Scientist: The target is the pyocin activator protein PrtN, from unclassified Planctomycetota.

Target sequence: MSSNSEVKSIGIIKDLAELPLGAIISEDALAKIFDRHQVSVKRAVERKELPPSVRLFGEPVWTAGTLIAHLEKRLRVAADEQTKLEKRIGELTA

Starting minibinder: STKKKLYELAVEFLKAFKKTRPAFKALKEKIKKKHGGDDKKVAEELKEIAKQLGIDEDFAELFANDEAFKELEKEVEELVANQ

The predicted pose of the binder on its target:
Amino acid sequence: MSSNSEVKSIGIIKDLAELPLGAIISEDALAKIFDRHQVSVKRAVERKELPPSVRLFGEPVWTAGTLIAHLEKRLRVAADEQTKLEKRIGELTA
Amino acid sequence: STKKKLYELAVEFLKAFKKTRPAFKALKEKIKKKHGGDDKKVAEELKEIAKQLGIDEDFAELFANDEAFKELEKEVEELVANQ
Repeated sequence: MSSNSEVKSIGIIKDLAELPLGAIISEDALAKIFDRHQVSVKRAVERKELPPSVRLFGEPVWTAGTLIAHLEKRLRVAADEQTKLEKRIGELTA
Repeated sequence: STKKKLYELAVEFLKAFKKTRPAFKALKEKIKKKHGGDDKKVAEELKEIAKQLGIDEDFAELFANDEAFKELEKEVEELVANQ
């Protein structure tokens, strides 16, 4: 998931939370959820921002619970970083 | 519950994000003044600054774009209401 998607991940987590935590999510299904929130799965994969997938009959899949936990962790980190970002921006403005 | 945890995290993030938006808007205005309103030069410098700050340029637009922020705020409010 790109750095932009951390801000938009609230909607993604909400959509995933409508599923059972054990629900199996294919890469194609995940891409549809991400697209709904204008987030690129391709970019997230390239940046290694998704949790590790498991193989189900040779196909990469995730569970909804694993995706939610990972995205919540990234959102919490992003929230913690906002104060540092505000300070750095202020320094550039001064 | 999962939804309660998400709600609390979303509210925390939104509060932090609201503090950063005015700072970024002030920076954008300084850059606009510097270039005399040349939108292409402003966009180029904002892209470079976003790279320095370690943020995606799409993310930088969210700081400055009131419509995108209002959509995020509405989404958080709907999450709260459905709890």

Colleague: All structures and binding effects here are a model's predictions, not measurements.

Scientist: Could K5R and L9A in the binder's first helix, with E75D in its fourth, boost binding?

Colleague: Yes, likely by a lot, and this variant becomes the reference. R5 keeps the salt bridge to target E72, and its backbone gains a hydrogen bond to R76. A9 meets target E72, L75 and R76 with less bulk than leucine, while D75 gains a salt bridge to target K14. No single change can take the credit.

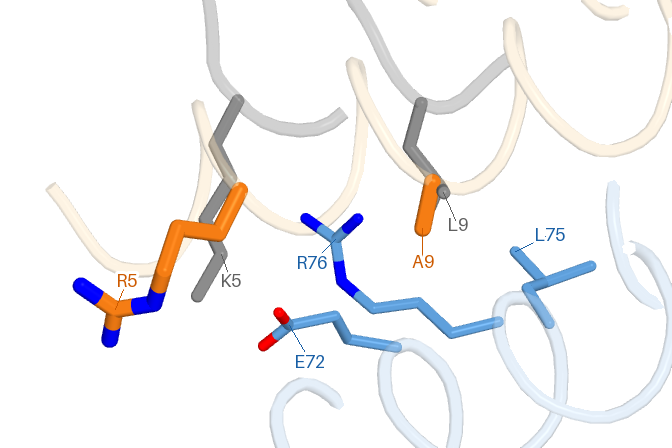
L9A and K5R beside target E72, L75 and R76, with old side chains gray, new ones orange and the target blue. Throughout, dashed lines are the polar contacts of just the one model drawn; the text follows the consensus of the predictions, so the two can differ.

Scientist: Is binding lower or higher after K3G in helix 1, with E78Q and L79K in helix 4?

Colleague: Predicted to be much lower. G3 loses lysine's hydrogen bonds to the target backbone at A17 and L19, and Q78 loses a salt bridge to target K14. K79 pairs with target E18 but gives up leucine's contacts with I13 and K14.

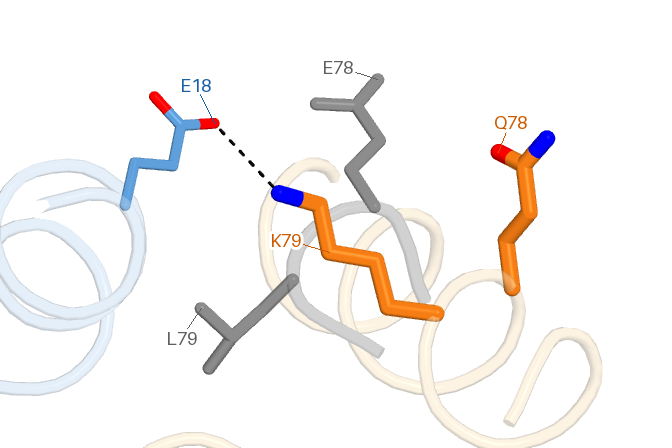
L79K and E78Q near target E18, with the old binder superimposed on the new pose.

Scientist: Is binding worse or better with L27E, F63Y and E78I, in helices 1, 3 and 4?

Colleague: Far worse, in the model. Leucine 27 rests against target I89, L92 and T93, a largely nonpolar patch that glutamate only grazes. I78 cannot keep the salt bridge to target K14. Y63 gains a hydrogen bond to target Q82, apparently too little compensation.

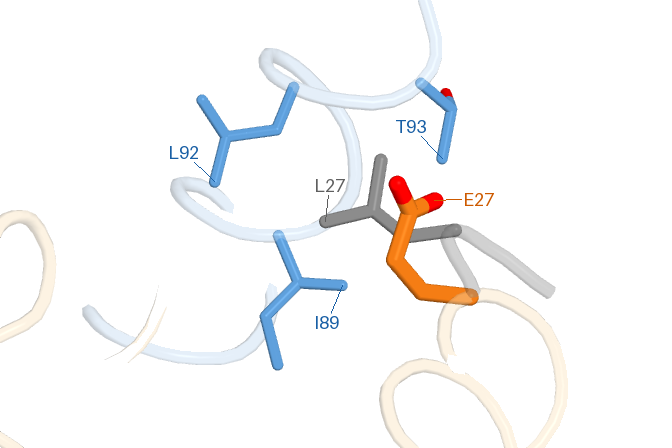
L27E beside target I89, L92 and T93.

Scientist: Is F13W, in helix 1, expected to increase affinity?

Colleague: Yes, an increase is expected, and this is the new reference. Tryptophan keeps phenylalanine's contacts with target E6, V7, L75, A78 and A79, and trades Q82 for I10. Its larger ring probably fills this mostly hydrophobic site more fully.

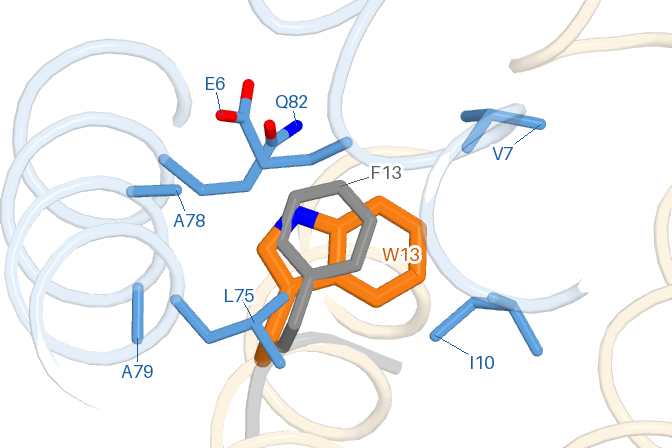
F13W among target E6, V7, I10, L75, A78, A79 and Q82.

Scientist: How would you classify binding with K3Q, A9V and A26Q, all in helix 1?

Colleague: As sharply decreased, by prediction. Q3 loses the hydrogen bonds to the target backbone. V9 touches target L75 and R76 but no longer E72, so its branched side chain may fit poorly. Position 26 only brushes target T93 either way. The changes' shares cannot be separated.

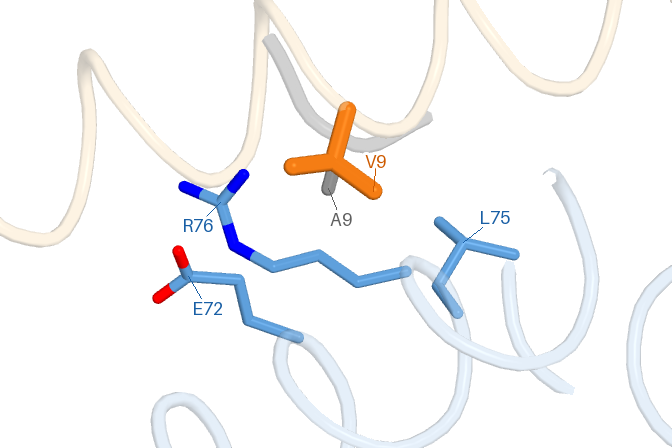
A9V beside target E72, L75 and R76.

Scientist: Could L27K, in helix 1, strengthen binding?

Colleague: No, it likely weakens it. Lysine hydrogen-bonds to the backbone of target L92 but loses I89, and binder K30 loses its hydrogen bonds to L92 and T93. Like glutamate, it seems a poor substitute for leucine on this hydrophobic surface.

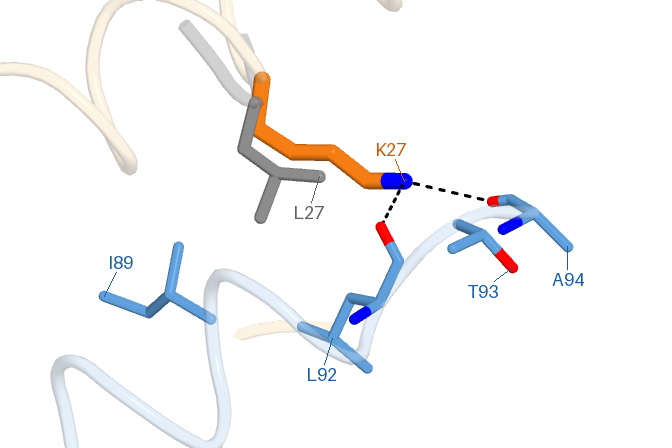
L27K beside target I89, L92, T93 and A94.

Scientist: Is binding lower or higher after A10F, in the same helix?

Colleague: Lower, the model suggests. Alanine hardly reaches the target, whereas phenylalanine meets I10, I13 and L75. However, binder W13 and L72 both lose target I10, so the ring may displace neighbours that already fit well.

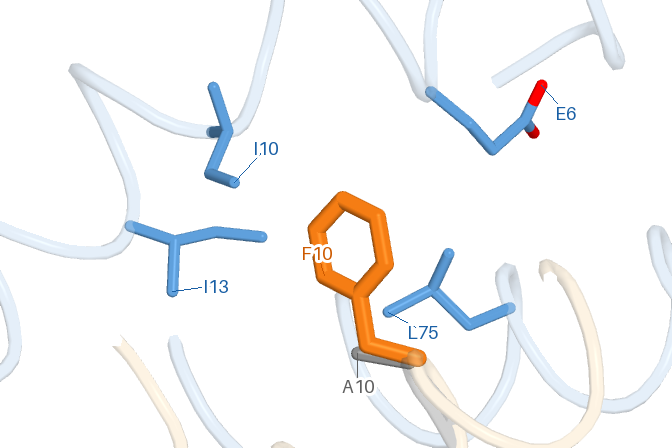
A10F near target E6, I10, I13 and L75.

Scientist: Is binding worse or better with A16R and A23F in helix 1, plus L62P in helix 3?

Colleague: Predicted to be much worse. R16 still meets target A79 and Q82, F23 adds E86 to I89, and P62 still touches V7. Those contacts don't explain the drop. Bulk replacing alanines could crowd the interface, and proline could distort its helix.

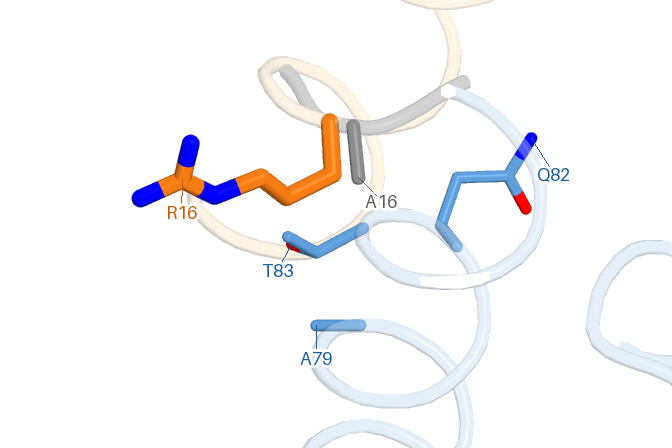
A16R near target A79, Q82 and T83.

Scientist: Are R5Q, A16P and K30M, along helix 1, expected to increase affinity?

Colleague: No, a large decrease is expected, and the model cannot place the binder reliably, so the new contacts are unknown. Glutamine lacks the charge to pair with target E72, methionine cannot replace lysine's hydrogen bonds to the target backbone, and proline may kink the helix.

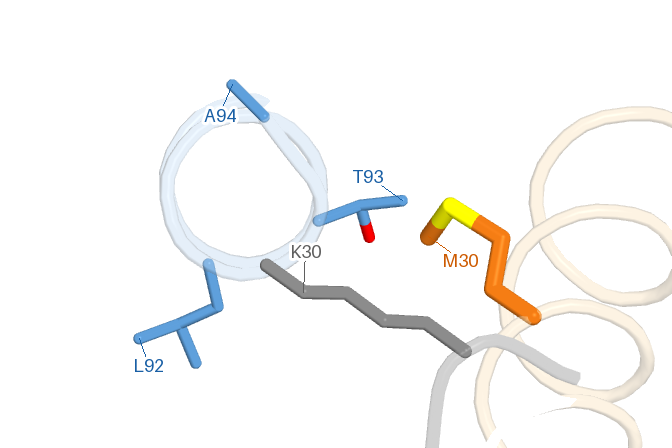
K30M near target L92, T93 and A94, with the variant superimposed on the earlier design's pose.

Scientist: How would you classify binding with A23L, in helix 1?

Colleague: As decreased, by prediction. Leucine keeps target I89 and adds E86, with a backbone hydrogen bond to T93. But binder A16 loses target A79, and binder L72 loses I10. As may happen with phenylalanine here, extra bulk could shift the helix.

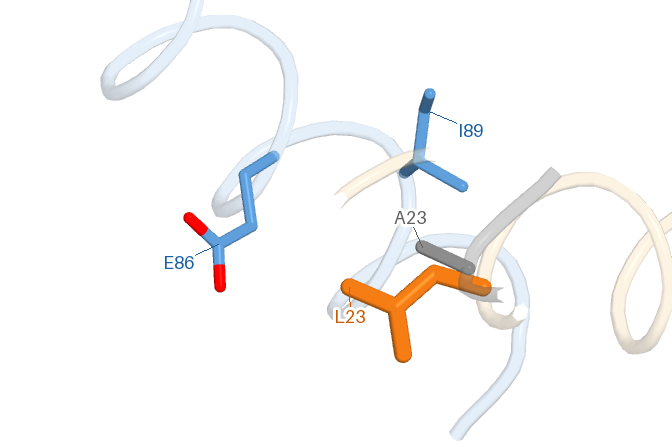
A23L beside target E86 and I89.

Scientist: Could F59E, in helix 3, boost binding?

Colleague: Yes, it likely does, and this variant becomes the reference. Phenylalanine lies against target S3, N4 and V7, whereas glutamate touches S5, and neighbouring binder D58 gains a salt bridge to target K8. The target's polar N-terminal stretch may suit an acidic side chain better than an aromatic ring.

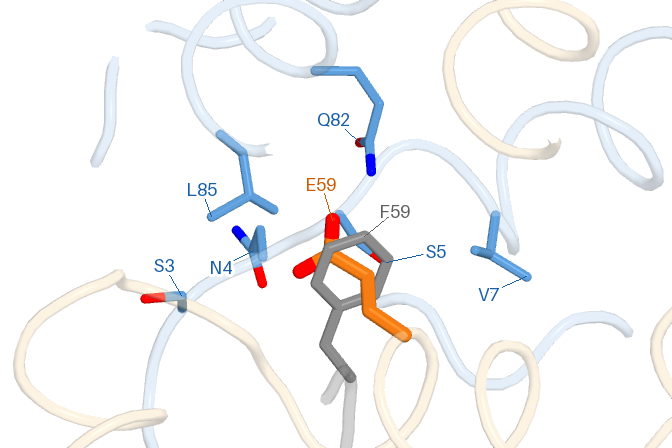
F59E with target S3, N4, S5, V7, Q82 and L85.

Scientist: Is binding lower or higher after E57N, also in helix 3?

Colleague: Neither; the prediction is essentially the same, so the reference stays. Neither residue consistently touches the target, which is probably why losing the charge matters little.

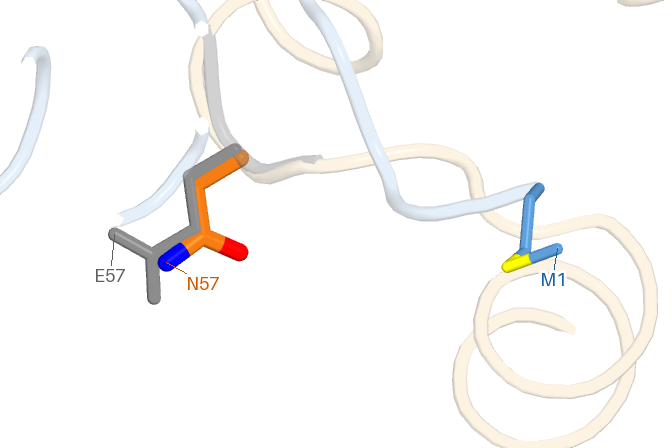
E57N with target M1.

Scientist: Is binding worse or better with F24L, in helix 1?

Colleague: Worse, as modelled. Both residues touch target I89, so the contacts offer no clear explanation. The larger ring may cover I89 better or support the binder's own core.

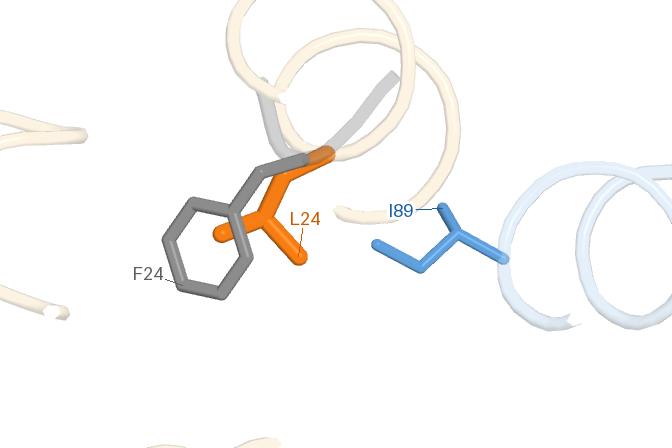
F24L beside target I89.

Scientist: Is K3G by itself, at the start of helix 1, expected to increase affinity?

Colleague: No, a large decrease is expected. Lysine hydrogen-bonds to the target backbone at A17 and L19 and lies against A17, L21 and I68. Glycine keeps none of this, and binder T2, L6 and Y7 also lose contacts. With glutamine losing those bonds too, lysine's long chain and charged tip appear to anchor this end.

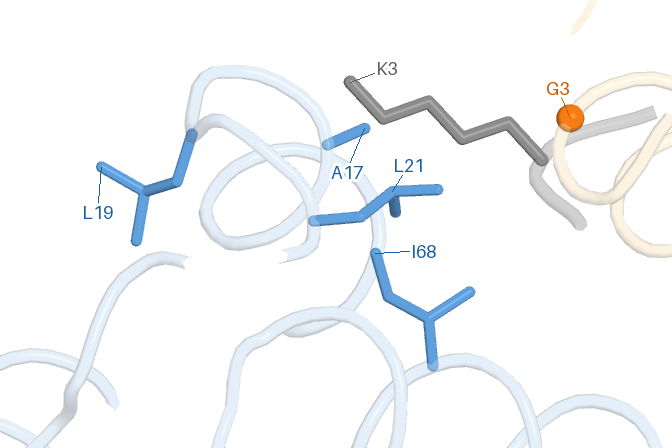
K3G beside target A17, L19, L21 and I68.

Scientist: How would you classify binding with L27W, in helix 1?

Colleague: As decreased, in the prediction. Tryptophan touches target L92 and T93 but loses I89. Glutamate and lysine also let go of I89, suggesting that leucine's shape matters as well as its hydrophobicity.

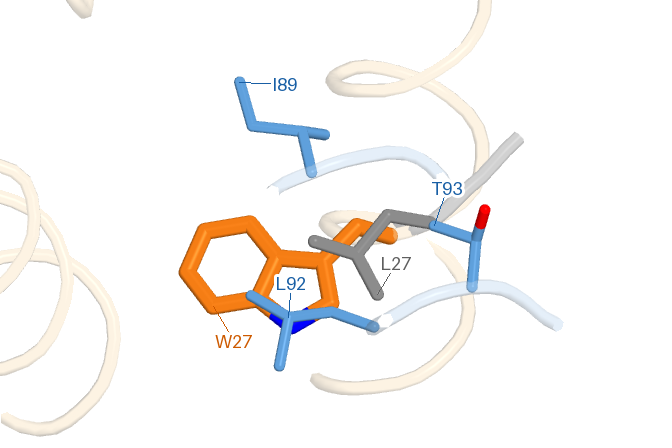
L27W beside target I89, L92 and T93.

Scientist: Could D56T, in the loop before helix 3, improve binding?

Colleague: No, binding likely stays level, and the reference is kept. Aspartate touches target S3 and hydrogen-bonds to S5, while threonine rests against N4 instead. Those bonds may be worth little if water can readily replace them.

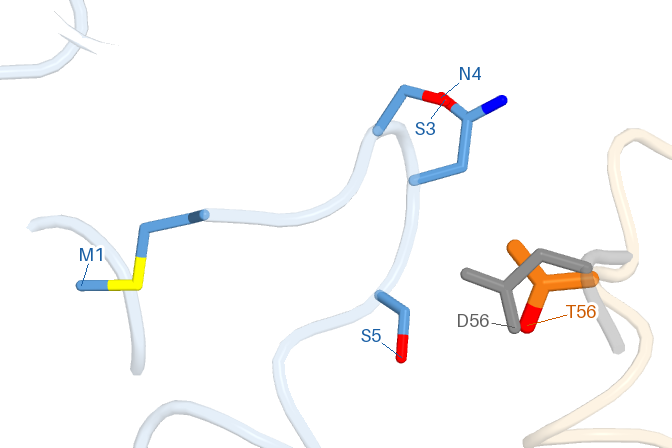
D56T near target M1, S3, N4 and S5.

Scientist: Which design comes out best overall?

Colleague: The one carrying K5R, L9A, E75D, F13W and F59E. It is predicted to bind far better than the start, with a confidently modelled interface.

Final sequence: STKKRLYEAAVEWLKAFKKTRPAFKALKEKIKKKHGGDDKKVAEELKEIAKQLGIDEDEAELFANDEAFKELEKDVEELVANQ

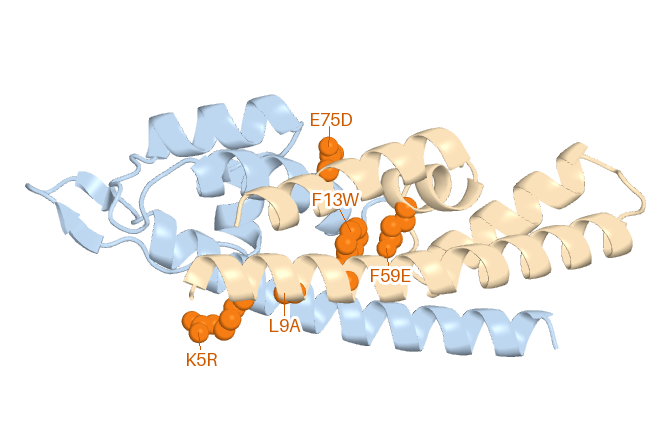
The final complex, with the target pale blue, the binder pale orange and side chains that differ from the start as orange spheres.

Scientist: What does this target want from a binder?

Colleague: The predictions favor a closely fitted first helix. It needs lysine at 3 for the target backbone at A17 and L19, tryptophan at 13 for the site around target V7, I10 and L75, and phenylalanine at 24 and leucine at 27 against target I89. Alanine is favored at 10 and 23.

Evidence from combined changes is less certain, but points to arginine at 5 for target E72, alanine at 9 and 16, lysine at 30 for the target's C-terminal backbone, and acidic residues at 75 and 78 for target K14. Glutamate at 59 suits the target's polar N-terminal stretch, while binder positions 56 and 57 tolerate the changes tried.

The predictions argue against removing lysine 3, enlarging the interface alanines, putting charge or a bulky ring at 27, and probably placing proline within helices.